Design review of a minibinder against phosphinothricin acetyltransferase

The target was phosphinothricin acetyltransferase from Pseudomonadota, an enzyme that inactivates the herbicide phosphinothricin by acetylating it.

Target sequence: MQWTYRLARSGDLPQIVEIYNQAVNTLESTCDTEHVTETLREAWFENHLASTRRPLWVAESAVLGFSGLAGYLSFSHFMNERPGYFITSDMALYLHRDAQCKGLGTFLLSNAIKAAPDLGIETLVTTIFSSNTASVQLFKKQGFEQWGYMPRVARLCGKQRDLIMVGRRVVSD

The site comprised the target's N-terminal strand, a loop from Cys101 to Gly103 and the helix that follows, along with a few neighbouring residues. All structures and changes in binding described here were computed, and none was measured.

The starting binder had 72 residues and could not be placed on the target with confidence. Each trial altered the parent sequence, meaning the best design up to that point.

Starting sequence: GIAGLGIVEEGNVITLNFYYPASEEEDDDDVVYDSVTIKVEVDDTSKISDEELKKIIEERLKIAEAIIELLQ

Computed backbone of the complex, before any changes:
Amino acid sequence: MQWTYRLARSGDLPQIVEIYNQAVNTLESTCDTEHVTETLREAWFENHLASTRRPLWVAESAVLGFSGLAGYLSFSHFMNERPGYFITSDMALYLHRDAQCKGLGTFLLSNAIKAAPDLGIETLVTTIFSSNTASVQLFKKQGFEQWGYMPRVARLCGKQRDLIMVGRRVVSD
Amino acid sequence: GIAGLGIVEEGNVITLNFYYPASEEEDDDDVVYDSVTIKVEVDDTSKISDEELKKIIEERLKIAEAIIELLQ
């Protein structure tokens, strides 16, 4: 097996923060412009560890000689946990820089699509900077469609970014 | 064959998701996965050792492989 995912455990937070901060450095994958700390992320992390309906997955591979976490995927509440949106999950996907372009994004995302109905989720959504073409293509190839376009809603180091919302159903209607 | 594994431990149930390519794609980023899900009841998932979990996975992997072969 090339990739394995599991639920995150309490010891995973340092590597999750490292992966996220690699994404911060790119200025392409997140709106944050400064590194986060483990302390800043602790409440977010513990909430995911306690949640059965909004889990945090971590990815590993012994076959590729990857000695730590290769990436992570989170299911989050859509629009601040309002009950009417409970069937919809926001999601985030971050890959270690050395695990990119090796099928990990496809593995995690396609597995999240397959797993979501058992979590009570009927719709998956995420937001992506329009300039992040790799992420846009990954989601489109997995059946996500553009549902929204928000021009110039972010500014990172003097450069404005447009945000695309993409979504898909994961159950039959 | 089986290209990936998801492991979800919740209460007294271990859910094993065995993922395999459902399409013939050369580009790893274009692969569509399908899965075989096997649920295993245990007394308390929080008390399963890593070695016990390995054994559970190994036993169910053989079953999942047989199921996938029949589906293909």
């Amino acid at each position: 097996m090339q990739w394995t995912y599991r639920l995150a455990r309490s010891g995973d937070l340092p590597q999750i923060v490292e992966i996220y901060n690699q994404a911060v450095n790119t200025l392409e994958s997140t709106c944050d412009t400064e590194h986060v700390t483990e302390t800043l992320r602790e409440a977010w992390f513990e909430n995911h560890l306690a949640s059965t309906r909004r889990p945090l997955w971590v990815a590993e591979s012994a076959v590729l000689g990857f000695s730590g976490l290769a990436g992570y995927l989170s299911f989050s509440h859509f629009m601040n946990e309002r009950p009417g949106y409970f069937i919809t999950s926001d999601m985030a996907l971050y890959l270690h820089r050395d695990a990119q372009c090796k099928g990990l994004g496809t593995f995690l995302l396609s597995n999240a699509i397959k797993a979501a109905p058992d979590l009570g989720i009927e719709t998956l959504v995420t937001t992506i900077f329009s300039s992040n073409t790799a992420s846009v293509q990954l989601f489109k190839k997995q059946g996500f469609e553009q549902w929204g376009y928000m021009p110039r809603v972010a500014r990172l180091c003097g450069k404005q970014r447009d945000l695309i919302m993409v979504g898909r159903r994961v159950v039959s209607d | 064959g089986i290209a990936g594994l998801g492991i979800v431990e919740e209460g007294n149930v271990i859910t094993l998701n065995f993922y395999y390519p459902a399409s013939e794609e050369e580009d790893d980023d274009d692969v569509v996965y399908d899965s075989v899900t096997i649920k295993v009841e245990v007394d308390d998932t929080s008390k399963i050792s890593d070695e016990e979990l390995k054994k559970i996975i190994e036993e169910r992997l053989k079953i999942a492989e047989a199921i996938i072969e029949l589906l293909q």

Trial 1 changed Tyr19 to Asn in the binder's second strand, and predicted affinity rose sharply. The binder now took a defined position, with Asn19 lying against target Phe107 and hydrogen bonding to target Asn111. A compact amide probably suited a spot where the larger ring was hard to accommodate. The substitution was carried forward.

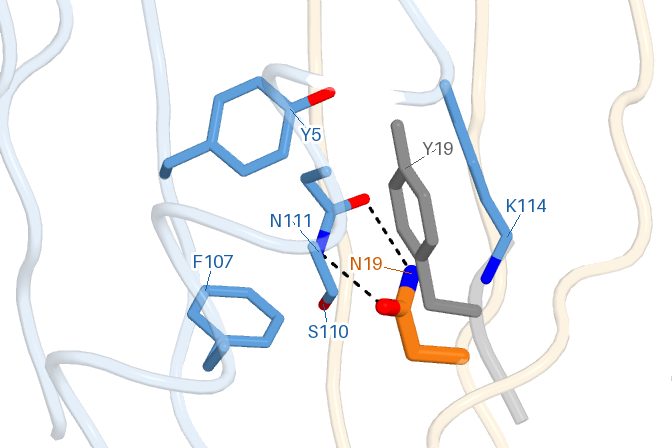
Tyr19 to Asn near target Phe107 and Asn111, with the old side chain gray, the new one orange and target residues blue. Throughout, dashed lines are the polar contacts of just the one model drawn; the discussion ignores those that don't recur across predictions.

Trial 2 changed Ser35 to Tyr in the third strand, and the design ranked better. Serine had only grazed target Lys114, whereas tyrosine rested against both Asn111 and Lys114, plausibly because its ring could reach and cover their side chains. Binder Tyr33 also gained packing and a backbone hydrogen bond with target Ser110, while binder Asp28 lost contact with target Lys102. This became the parent sequence.

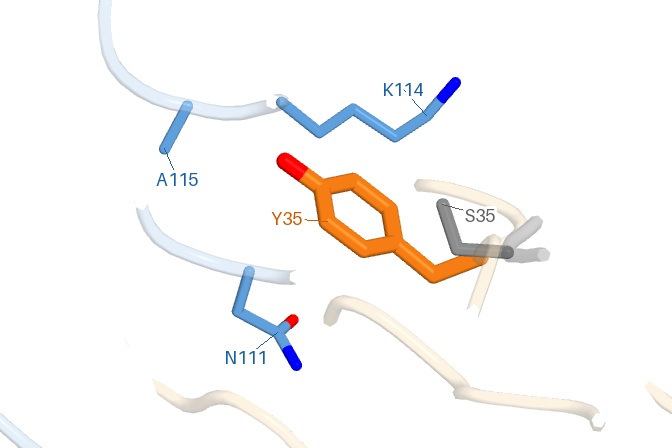
Ser35 to Tyr beside target Asn111, Lys114 and Ala115.

Trial 3 changed Asn19 to Tyr, and the design was a far poorer predicted binder. The contacts with target Phe107 and Asn111 gave way to an uncertain placement of the whole binder. Even with Tyr35 present, the interface appeared to need the smaller polar residue, so Asn19 stayed.

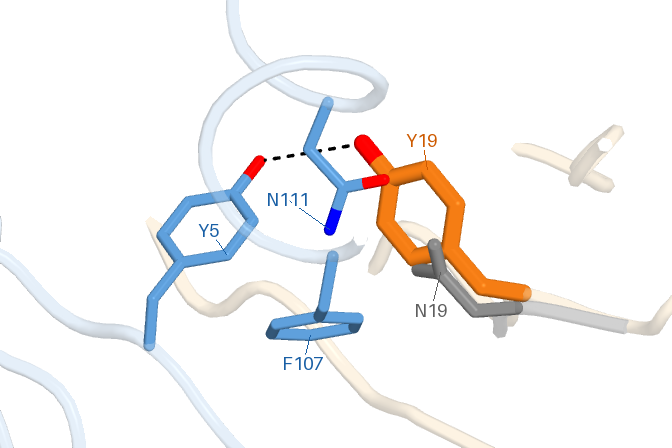
Asn19 to Tyr near target Tyr5, Phe107 and Asn111.

Trial 4 combined Asn19 to Met, Tyr33 to Val and Ile57 to Trp, and predicted affinity fell steeply. No reliable complex emerged. Methionine lacked the amide that had bonded to target Asn111, and valine lacked the ring that had covered target Thr106, Phe107 and Ser110. Tryptophan added bulk to the binder's helix where isoleucine had just brushed target Met1. Any of these could have been responsible, and all were dropped.

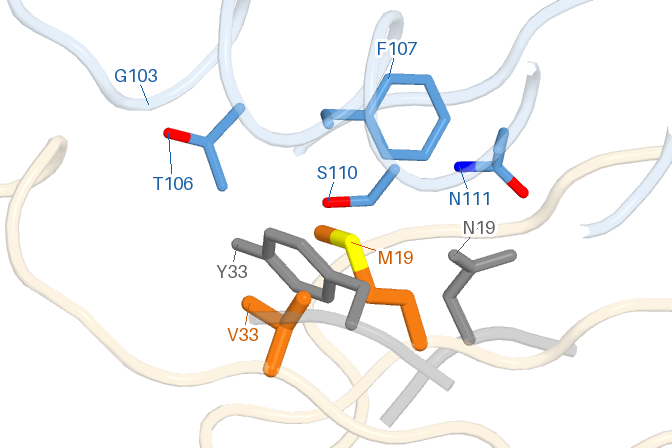
Tyr33 to Val and Asn19 to Met near target Thr106, Phe107, Ser110 and Asn111.

Trial 5 changed Ala3 to Ile in the first strand, and predicted binding was essentially unchanged. Both residues hydrogen bonded to target Gln2 from backbone to backbone, which probably explained why the side chain mattered little. Alanine was kept.

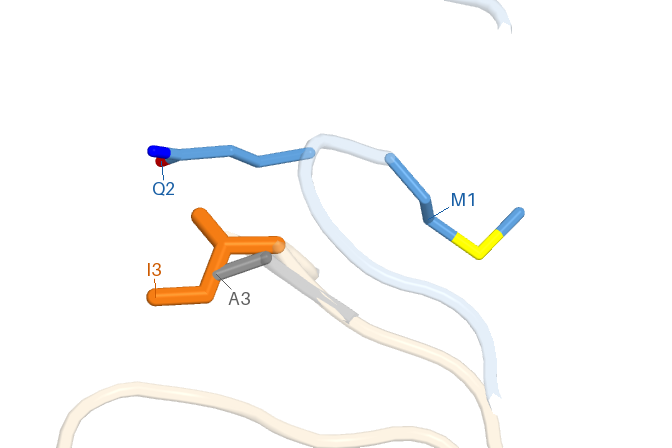
Ala3 to Ile beside target Met1 and Gln2.

Trial 6 combined Asp29 to Glu, Val31 to Ile and Tyr35 to Lys, and the design ranked far worse. Its position on the target became uncertain. In the parent sequence, loop residue Asp29 had touched target Cys101 and hydrogen bonded to Gly103 and Thr106, while binder Val31 had made only glancing contacts. Lys35 replaced a ring with a positive charge beside target Lys114, a plausible source of repulsion, though it was not tested alone. The set was discarded.

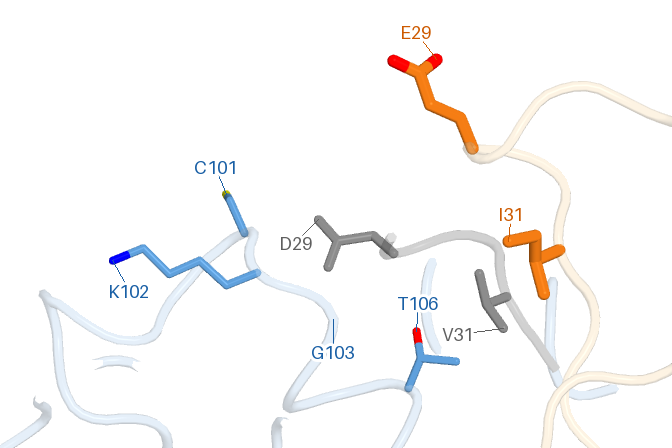
Asp29 to Glu and Val31 to Ile, laid onto the earlier design's pose near target Cys101, Lys102, Gly103 and Thr106.

Trial 7 combined Val8 to Ile, Asp29 to Glu and Leu61 to Phe, and the design was predicted to bind more tightly. In the first strand, Ile8 kept valine's contact with target Leu7 and also reached target Tyr5. Glu29 retained aspartate's interactions and added a hydrogen bond to the backbone of target Lys102, consistent with a longer acid reaching further toward the loop's amide groups. In the helix, Phe61 met target Met1, where leucine had made no lasting contact. Binder Ile7 lost its contact with target Thr4. No single substitution could be credited, and all three entered the parent sequence. Glu29 was therefore tolerated, which cast suspicion on its companions in trial 6.

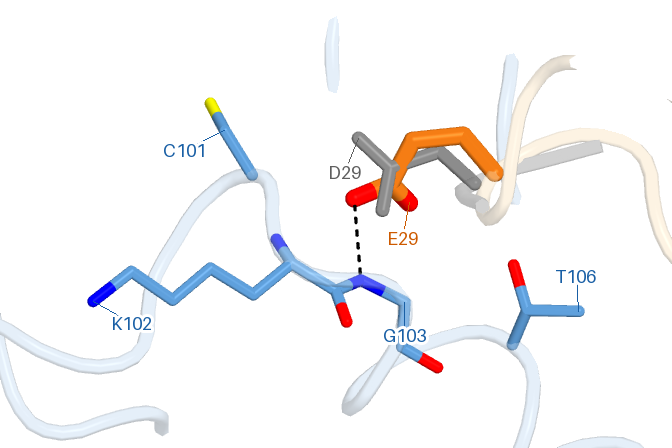
Asp29 to Glu beside target Cys101, Lys102, Gly103 and Thr106.

Trial 8 changed Leu5 to Gln in the first strand, and the design was predicted to bind much more weakly. The backbone hydrogen bonds to target Trp3 and Tyr5 survived, but the side chain touched target Thr4 instead of Met1, and binder Ile2 also lost Met1. New contacts from binder Ile7 to target Thr4 and binder Ile8 to target Arg6 did not compensate. A polar amide seemed ill suited to this hydrophobic spot, and leucine remained.

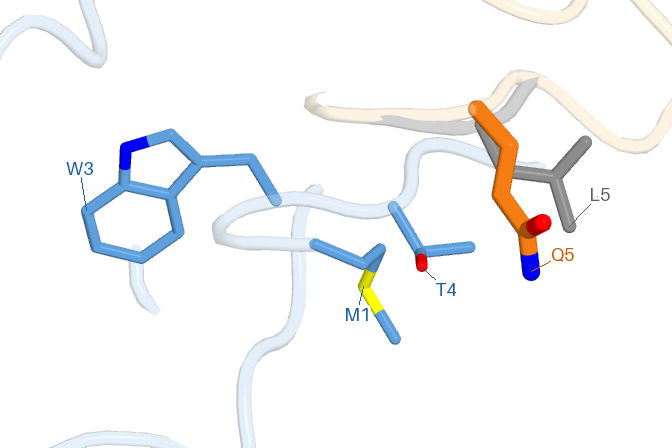
Leu5 to Gln beside target Met1, Trp3 and Thr4.

Trial 9 changed Val31 to Arg in the loop before the third strand, and the design ranked about level. Valine had skimmed target Thr106 and Gln142, and arginine added only a faint touch on Ser110. The position appeared peripheral, and valine stayed.

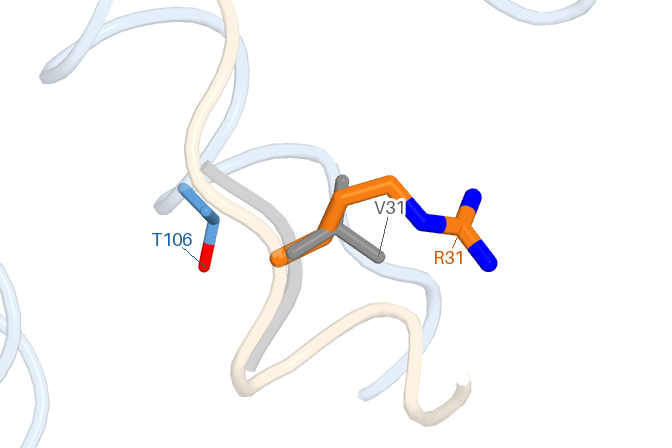
Val31 to Arg near target Thr106.

Trial 10 combined Leu5 to His, Glu10 to Asn and Glu29 to Tyr, and predicted affinity dropped heavily. The complex was no longer well defined. Histidine made position 5 more polar, asparagine shortened a side chain that had lain against target Leu7, and tyrosine removed the acid beside the backbone of target Lys102 and Gly103. These effects could not be separated, and none of the substitutions was kept.

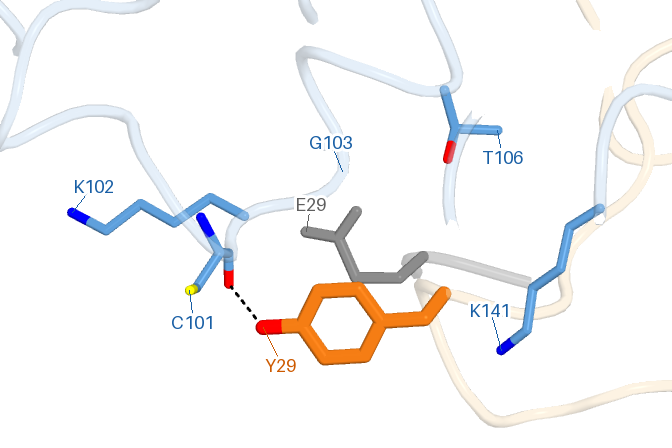
Glu29 to Tyr near target Cys101, Lys102, Gly103, Thr106 and Lys141.

Trial 11 combined Leu5 to Phe, Ile8 to Glu and Asp34 to Met, and predicted affinity held about steady. Phe5 kept the backbone bonds but traded target Met1 for Thr4. Glu8 hydrogen bonded to target Tyr5 while losing Leu7, and Met34 gave up aspartate's salt bridge and packing with target Lys114. Elsewhere, binder Tyr35 gained hydrogen bonds to target Ser110, and binder Glu10 moved from target Leu7 to Thr52. Binder Ile2 lost target Met1, and binder Tyr33 lost target Thr106. Gains may have offset losses, but neither the Met1 contact at position 5 nor the salt bridge was indispensable in this combination. The parent sequence stood.

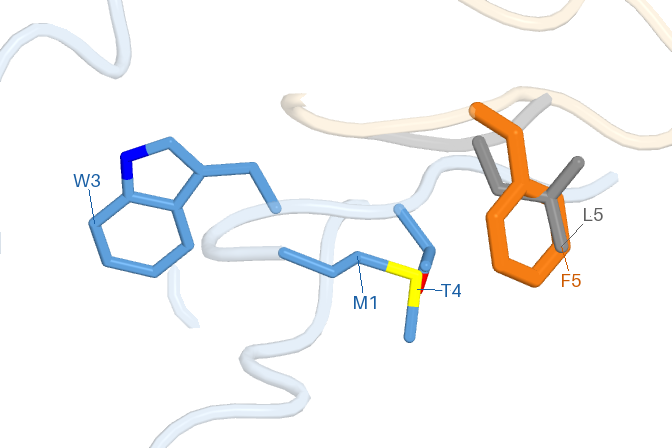
Leu5 to Phe beside target Met1, Trp3 and Thr4.

Trial 12 combined Ile8 to Leu, Glu9 to Met and Asn17 to Met, and the design was a much poorer predicted binder. Leu8 kept contact with target Tyr5 and Leu7 and added Trp57, while position 9 remained marginal. In the second strand, Met17 leaned on target Lys114 but could not reproduce asparagine's hydrogen bond to target Tyr5. Binder Glu10 also lost target Leu7. The missing hydrogen bond was a possible cause, though it was not isolated. All three were dropped.

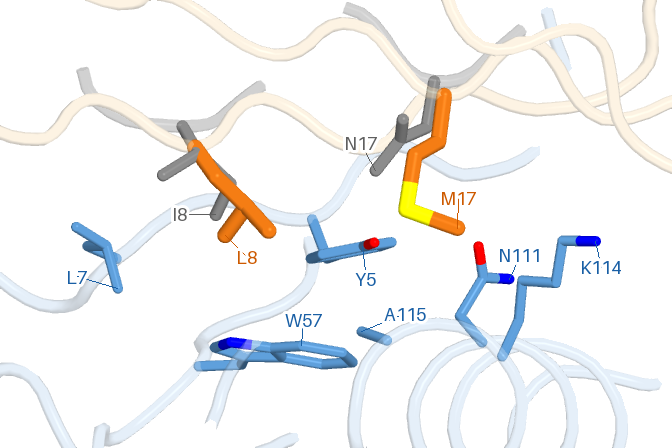
Ile8 to Leu and Asn17 to Met among target Tyr5, Leu7, Trp57, Asn111, Lys114 and Ala115.

Trial 13 combined Gly6 to Phe, Glu10 to Arg and Glu29 to Asp, and the design ranked far worse. No dependable binding arrangement was found. Aspartate had served at position 29 in earlier designs, making the first-strand changes likelier causes. Phenylalanine might have crowded the strand where glycine had sat close to target Tyr5, and arginine reversed the charge beside target Leu7. None was carried forward.

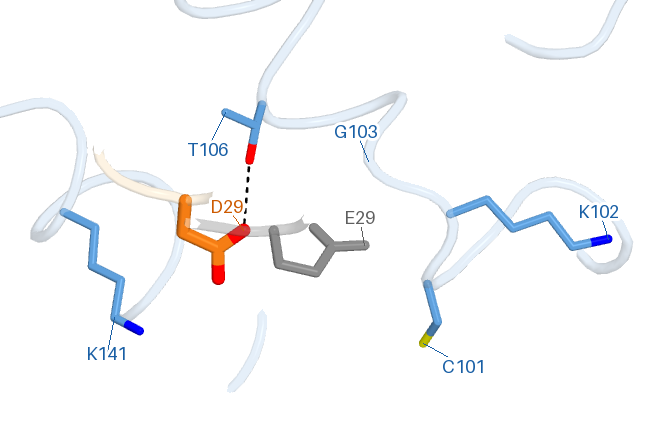
Glu29 to Asp near target Cys101, Lys102, Gly103, Thr106 and Lys141.

Trial 14 changed Ile7 to Tyr in the first strand, and predicted affinity fell. The backbone bond to target Tyr5 persisted and the ring gained contact with target Arg6, so the contacts did not explain the decline. Isoleucine was retained.

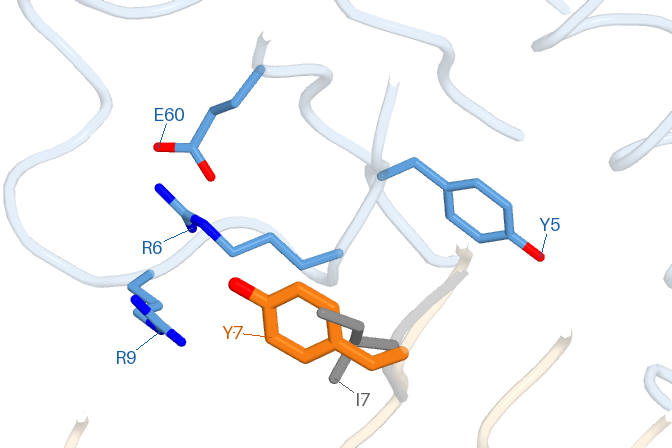
Ile7 to Tyr near target Tyr5, Arg6, Arg9 and Glu60.

Trial 15 changed Leu5 to Gly, and the design was predicted to bind far more weakly. The backbone bonds to target Trp3 and Tyr5 held, but binder positions 2, 5 and 61 all lost target Met1, and binder Ala3 lost its bond to target Gln2. Together with the glutamine and phenylalanine variants, this suggested that a sizeable hydrophobic side chain helped seat the strand. Leucine stayed.

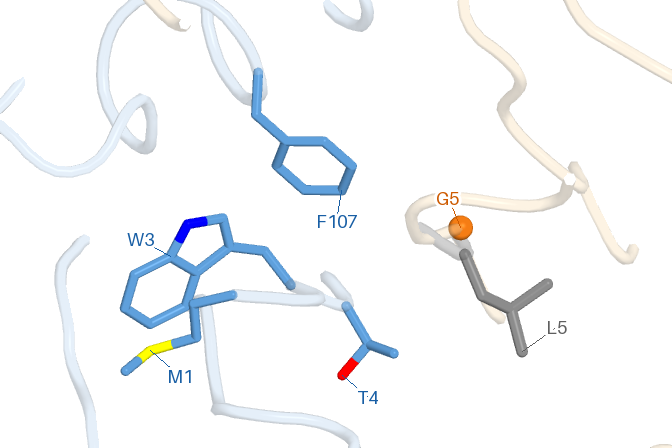
Leu5 to Gly near target Met1, Trp3, Thr4 and Phe107.

Trial 16 changed Tyr33 to Met in the third strand, and the design ranked worse. Tyrosine had spread across target Thr106, Phe107 and Ser110, whereas methionine only brushed Ser110. A flexible chain apparently could not replace a broad ring on this helix surface, and tyrosine was kept.

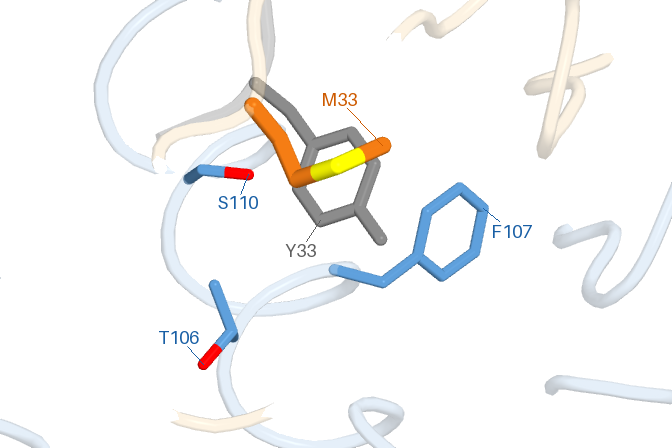
Tyr33 to Met beside target Thr106, Phe107 and Ser110.

The best design overall came from trial 7, carrying Val8 to Ile, Tyr19 to Asn, Asp29 to Glu, Ser35 to Tyr and Leu61 to Phe. It ranked far better than the start, and its interface was predicted with confidence.

Final sequence: GIAGLGIIEEGNVITLNFNYPASEEEDDEDVVYDYVTIKVEVDDTSKISDEELKKIIEERFKIAEAIIELLQ

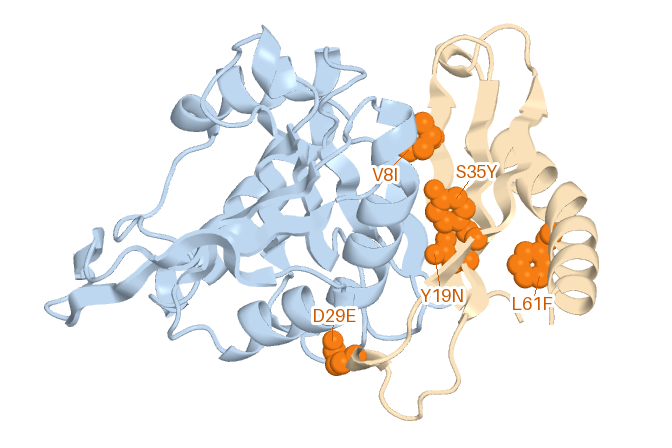
The final complex, with the target pale blue, the binder pale orange and side chains that differ from the start as orange spheres.

Along the target's N-terminal strand, the predictions favored backbone pairing through binder positions 3, 5 and 7, supported by a sizeable hydrophobic residue at 5. Along the target's helix, they favored a compact amide at binder position 19 for Phe107 and Asn111, and tyrosines at 33 and 35 to cover the surface from Thr106 to Lys114.

Other features had support only from combined substitutions: an acid at binder position 29 facing the target's loop, Asn17 bonding to target Tyr5, Ile8 against target Tyr5 and Leu7, and Phe61 against target Met1. Binder Asp30 and Asp34 formed salt bridges with target Lys141 and Lys114 respectively, but the first was untested and the second could be lost in one combination. The side chains at binder positions 3 and 31 tolerated the changes tried. The predictions argued most clearly against tyrosine at 19 and glutamine or glycine at 5, and also against tyrosine at 7 and methionine at 33.